# Mutating a minibinder against a BRO-N domain-containing protein

The target is a BRO-N domain-containing protein from *Campylobacter helveticus*.

Target sequence: MNKELIFQREGQEIRIIKDESGEPLFCLRDICDSLKMENPANIKNAILKEFELPILNICSFDTGYGIKEFTMITEPQLYFILMRSDKPKARDFRQWVIN

Starting binder: NEFRELFREFFRLIAEVIDLGNRGTSSEEEITKAVKKLLRGQKAAEKFVKYDLKKYLDPEQVKKFIKVMRLLARSVIKQVKKSQ

Predicted starting complex, target first:
Amino acid sequence: MNKELIFQREGQEIRIIKDESGEPLFCLRDICDSLKMENPANIKNAILKEFELPILNICSFDTGYGIKEFTMITEPQLYFILMRSDKPKARDFRQWVIN
Amino acid sequence: NEFRELFREFFRLIAEVIDLGNRGTSSEEEITKAVKKLLRGQKAAEKFVKYDLKKYLDPEQVKKFIKVMRLLARSVIKQVKKSQ
Repeated sequence: MNKELIFQREGQEIRIIKDESGEPLFCLRDICDSLKMENPANIKNAILKEFELPILNICSFDTGYGIKEFTMITEPQLYFILMRSDKPKARDFRQWVIN
Repeated sequence: NEFRELFREFFRLIAEVIDLGNRGTSSEEEITKAVKKLLRGQKAAEKFVKYDLKKYLDPEQVKKFIKVMRLLARSVIKQVKKSQ
């Protein structure tokens, strides 16, 4: 009997690709699902505002129900969503990390 | 700064595992070596979050940071094994 290493998951896996420069991009929806964040659209808008961007990266994946587009975020954008807080101490540190 | 050095290394190791998966012909030995390096880098980055970042992040943020790091590592490891 073949035994393969199969992930034992408590949540969804995070889809990851590399962009043209070789940097990883992470599926925003997968991150939000894993962290139980209810509003990915609000997170996307917060990223656009913080990084002063008109759009975010998009990638298409086959979902089994058709090919759909998914928002992809960068490493600094990931730090931003992980360190989001209204507390001044967290905000100051986040700015230091991102900049 | 030490945060950027540790996390750049962690994400470089993630990218390395992705590259091995994308080649489709990587040996089991190559994959095992890359996975070991990734897990070692993950441990170093997690230690930094737990002991050095906790003075800037509340406990819930620390937990989320570590959860995402573990999920990222697990995700690329599963992805590379699926591609072989």

All structures and binding changes here are computational predictions, not experimental observations.

## Mutant 1

Does N1S+F65I improve predicted recognition of the target?

Result: No, recognition worsens, and the starting design remains the incumbent. Ser1 still touches target Trp96. In helix 3, Ile65 keeps target Leu82 and Met83 but loses Tyr79, suggesting that the phenylalanine ring's reach matters.

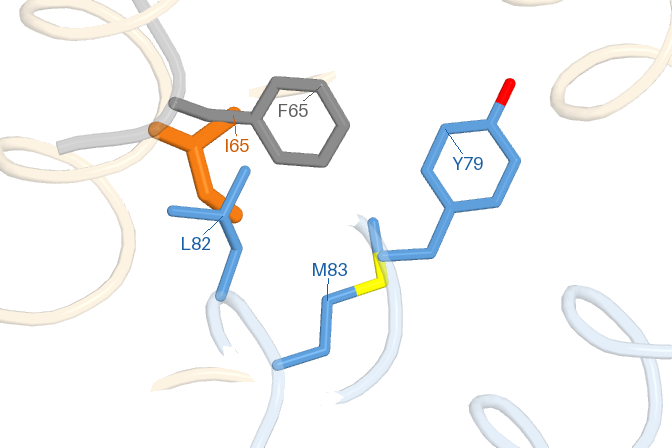
F65I beside target Tyr79, Leu82 and Met83, with the old side chain gray, the new one orange and target residues blue. Here and below, any dashes link polar atoms that lie close in one sampled model; only those that persist from model to model count as bonds in the text.

## Mutant 2

Does K55P+V68I weaken predicted binding?

Result: No, binding looks unaffected, and the incumbent stays. In helix 3, the larger Ile68 adds target Ile31 to valine's contacts with Leu35, Leu78 and Leu82. Binder loop position 55 only grazes target Lys89 with either side chain.

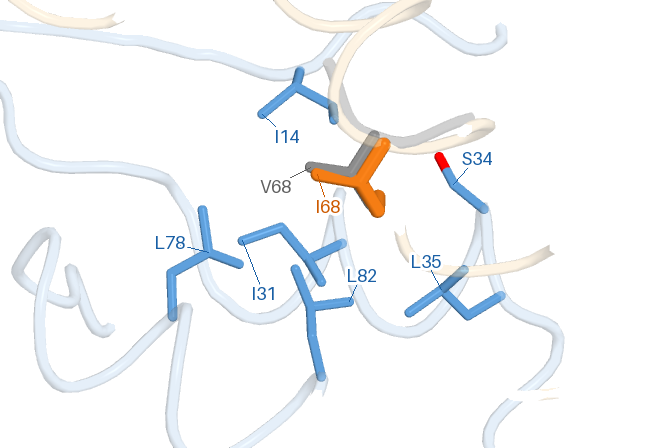
V68I among target Ile31, Leu35, Leu78 and Leu82.

## Mutant 3

Is D19E+L72F a predicted gain, loss or wash?

Result: A wash, so neither mutation is kept. Glu19 preserves helix 1's salt bridge to target Lys18. Phe72 reaches further than leucine, adding target Ile31 and Leu78, but binder Val68 loses Leu78, so packing may simply be redistributed.

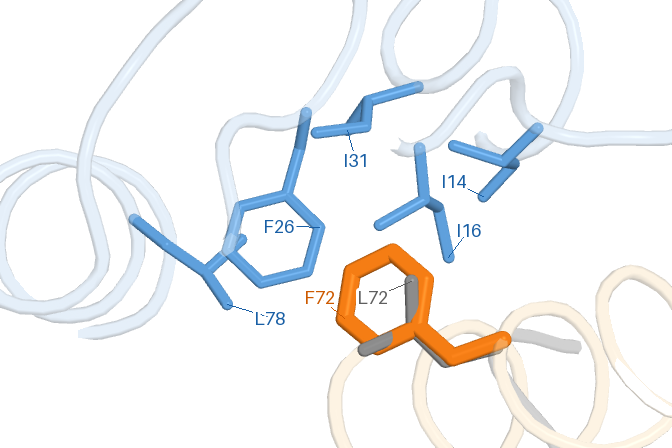
L72F among target Ile14, Ile16, Phe26, Ile31 and Leu78.

## Mutant 4

After L72K+K78R, does modelled binding go down?

Result: Yes, sharply, and the pair is discarded. The mutant cannot be placed reliably on the target, so its contacts are unknown. Leu72 lies against target Ile14, Ile16 and Phe26, and a charge there is probably costly. Arg78 at least retains the charge that pairs with target Glu13.

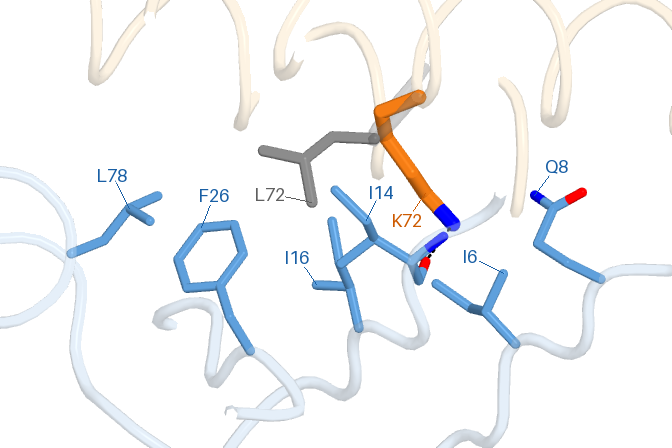
L72K with target Ile14, Ile16 and Phe26.

## Mutant 5

Does A15P+V68I confer better predicted recognition?

Result: Yes, recognition improves, making this the incumbent. In helix 1, Pro15 adds target Pro24 to alanine's contact with Lys18, while Ile68 again reaches target Ile31. Binder Arg8 gains a salt bridge to target Glu75, although binder Phe3 loses its packing. Since V68I brings no gain alongside K55P, Pro15 may be responsible, but neither is tested alone.

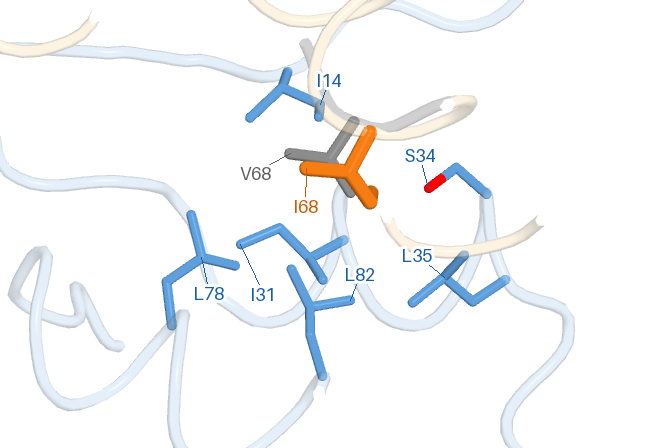
V68I with target Ile31, Leu35, Leu78 and Leu82.

## Mutant 6

Is R8E+K78N expected to weaken binding?

Result: No, binding looks unchanged, and the incumbent stays. Glu8 gives up the salt bridge to target Glu75, while Asn78 still touches target Glu13 and adds a hydrogen bond to it. Either the bridge matters little or the changes cancel.

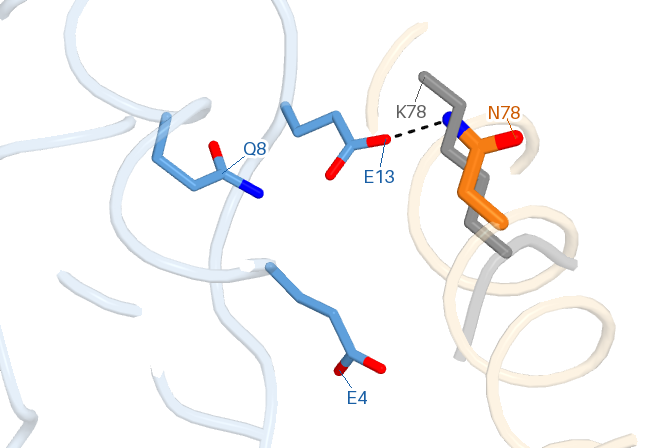
K78N near target Glu4, Gln8 and Glu13.

## Mutant 7

What is the prediction for Y56Q+I68Y: gain, loss or wash?

Result: A large loss, and both are dropped. In the binder loop, Gln56 keeps target Lys89 but loses Ala90 and Phe93. Tyr68 loses target Leu78, and neighboring binder Lys64 and Lys67 lose contacts too. Removing one ring may cost packing, while adding the other may crowd an aliphatic patch.

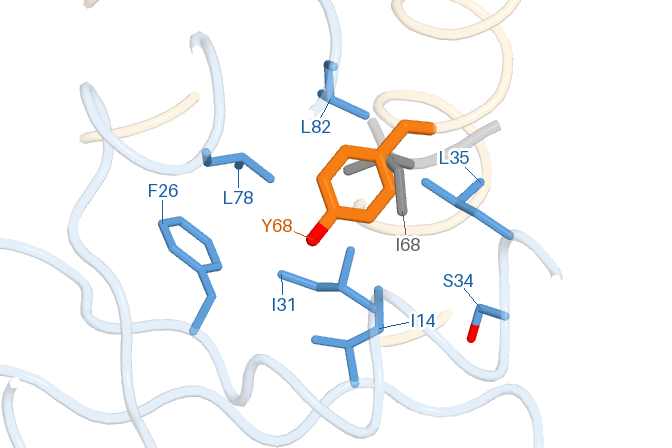
I68Y among target Ile31, Ser34, Leu35, Leu78 and Leu82.

## Mutant 8

Does computed binding fall after P15L+K82R?

Result: No, it rises, and this becomes the incumbent. Leu15 keeps target Lys18 and Pro24 and probably suits a helix better than proline; binder Phe3 also regains its packing. In helix 3, Lys82 only brushes target Glu4, whereas Arg82 forms a salt bridge with target Glu13. Either mutation could explain the gain.

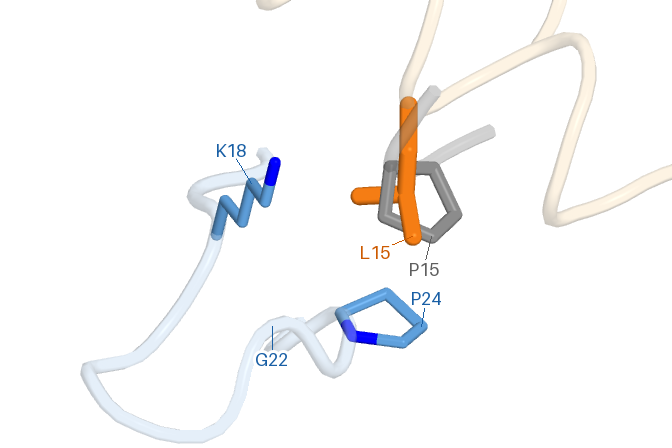
P15L beside target Lys18, Gly22 and Pro24.

## Mutant 9

Does N1D+Q61D improve modelled recognition?

Result: No, recognition is unaffected, and neither is kept. Asp1 still touches target Trp96. In helix 3, Asp61 keeps the hydrogen bond to the target backbone at Arg84 and adds one at Ser85. Binder Arg4 loses its bonds to target Val97 and Asn99, perhaps offsetting this.

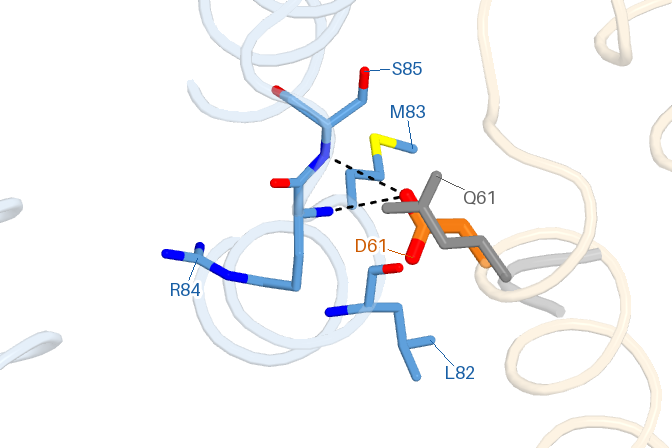
Q61D beside target Met83, Arg84 and Ser85.

## Mutant 10

Does N1D+R74Q weaken computed binding?

Result: No, it looks about the same, so the incumbent stands. Asp1 now only skims target Trp96, and Gln74 in helix 3 loses arginine's faint contact with target Gln12. Both positions seem peripheral.

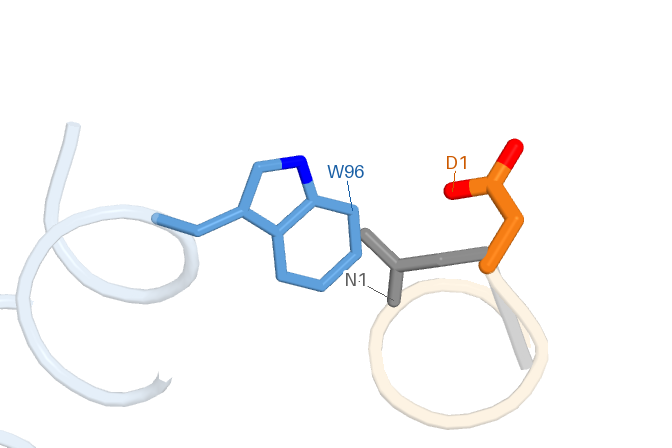
N1D beside target Trp96.

## Mutant 11

Is R4L+F7L modelled as a gain, a loss or a wash?

Result: A wash, and the incumbent stays. In helix 1, Leu4 trades hydrogen bonds to the backbone of target Trp96, Val97 and Asn99 for packing against Val97. Leu7 keeps target Tyr79. Nonpolar contact may compensate for the lost bonds.

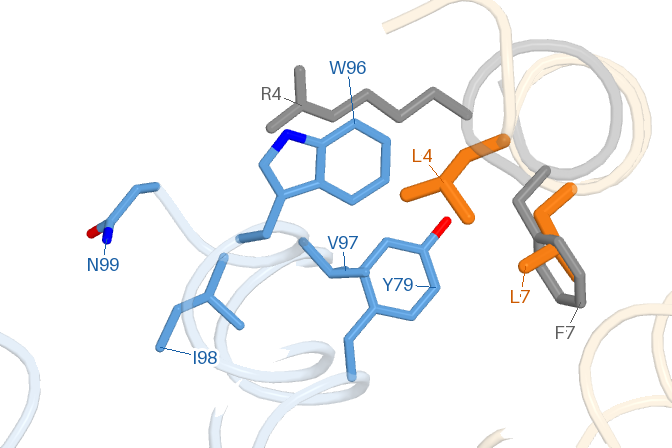
R4L+F7L near target Tyr79, Trp96, Val97 and Asn99.

## Mutant 12

With L15V+S75P, does predicted binding drop?

Result: Yes, steeply, and the pair is rejected. The shorter Val15 loses target Pro24. Pro75 loses serine's packing and hydrogen bond to the backbone of target Ile14, and may distort helix 3. Binder Ile18 and Val76 also lose target Ile16, suggesting wider disruption.

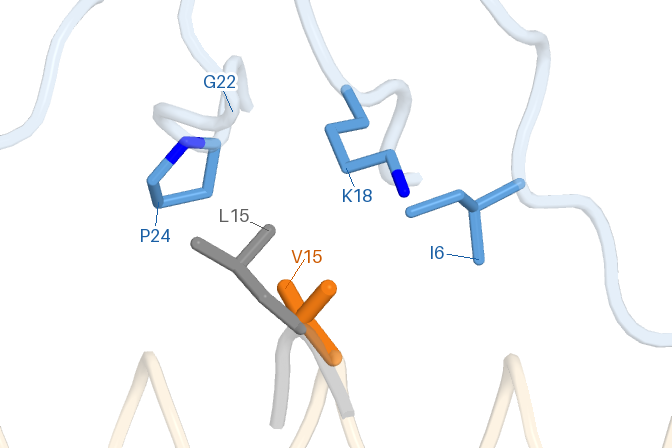
L15V near target Ile6, Lys18 and Pro24.

## Mutant 13

Is N1S+V76A predicted to improve recognition?

Result: No, recognition holds level, and the incumbent remains. Ser1 keeps target Trp96, while Ala76 in helix 3 loses target Ile16 at no apparent cost. Tolerance of Ser1 here points toward F65I as the problem in mutant 1.

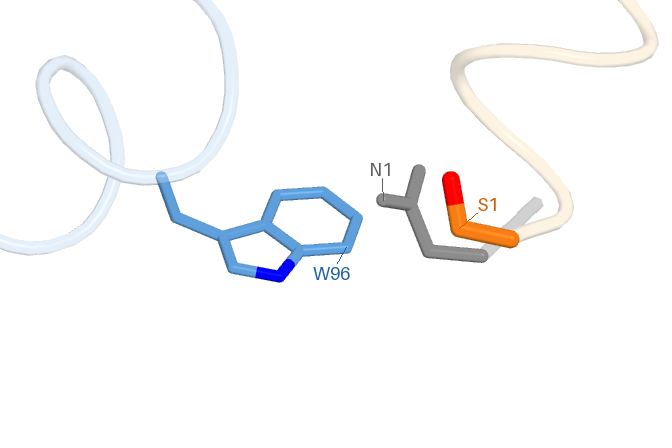
N1S beside target Trp96.

## Mutant 14

Does K64L+R82Q weaken modelled binding?

Result: Yes, it does, so neither is kept. In helix 3, Leu64 touches target Leu35 as lysine does, but neutral Gln82 loses the salt bridge to target Glu13. That is a plausible cause, although binder Gln61 also loses its bond to target Arg84.

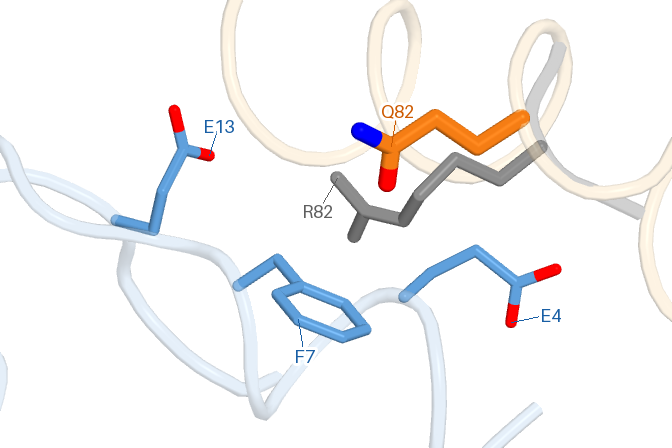
R82Q near target Glu4, Phe7 and Glu13.

## Mutant 15

Gain, loss or wash: what is predicted for R74S+V76F?

Result: A large loss, leaving the incumbent in place. Ser74 gives up only a faint contact with target Gln12. Phe76 still meets target Ile16, but binder Ser75 loses its hydrogen bond to target Ile14. As alanine is tolerated at 76, excess bulk is the likelier cause.

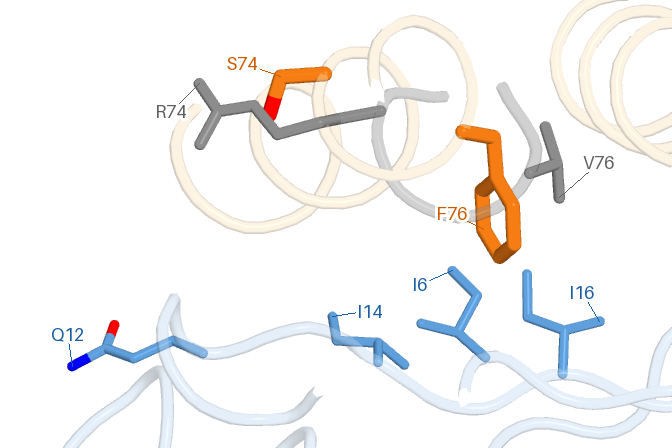
R74S+V76F near target Gln12, Ile14 and Ile16.

## Mutant 16

After F3I+R82Y, is binding expected to go down?

Result: Yes, it goes down, and the incumbent stays. In helix 1, Ile3 touches target Trp96 instead of Tyr79, Met83 and Val97. Tyr82 loses the bridge to target Glu13, although binder Lys78 forms one. Either mutation may contribute.

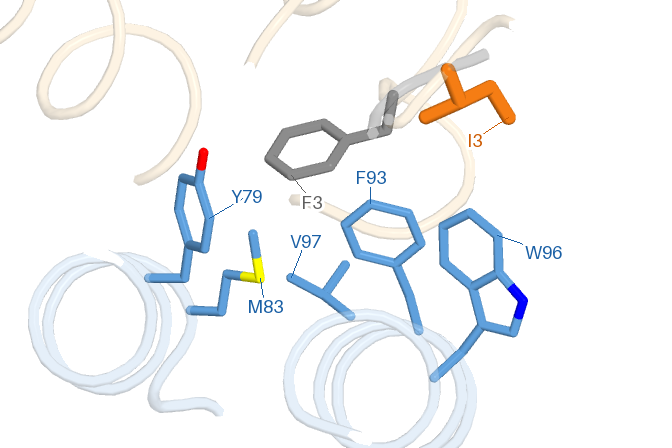
F3I among target Tyr79, Met83, Trp96 and Val97.

## What the target wants from a binder

The best predicted design is mutant 8, which carries A15L+V68I+K82R relative to the start.

Final sequence: NEFRELFREFFRLILEVIDLGNRGTSSEEEITKAVKKLLRGQKAAEKFVKYDLKKYLDPEQVKKFIKIMRLLARSVIKQVKRSQ

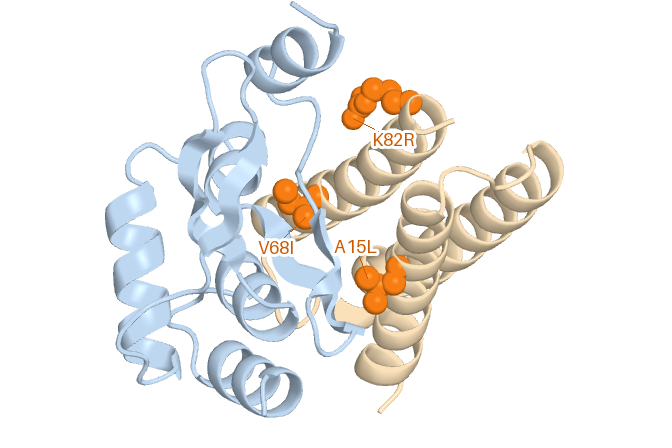
The final complex, with the target pale blue, the binder pale orange and side chains that differ from the start as orange spheres.

The predictions favor a largely hydrophobic face on binder helices 1 and 3. Binder Phe3, Phe7, Phe11 and Phe65 gather around target Tyr79, and loop residue Tyr56 covers target Phe93. Binder Leu15 reaches target Pro24, binder Ile68 meets target Leu35 and Leu82, and binder position 72 accepts leucine or phenylalanine against target Ile14, Ile16 and Phe26.

Around this face, the favored design pairs an acid at binder position 19 with target Lys18, binder Arg82 with target Glu13, and binder Ser75 with the backbone of target Ile14. Binder positions 1, 4 and 74 appear more forgiving.

Because the mutations come in pairs, individual effects remain inferences. With that caution, the predictions favor keeping the binder's rings at 3, 56 and 65 and its positive charge at 82, while avoiding a charge at 72, proline at 75 and bulky aromatics at 68 or 76.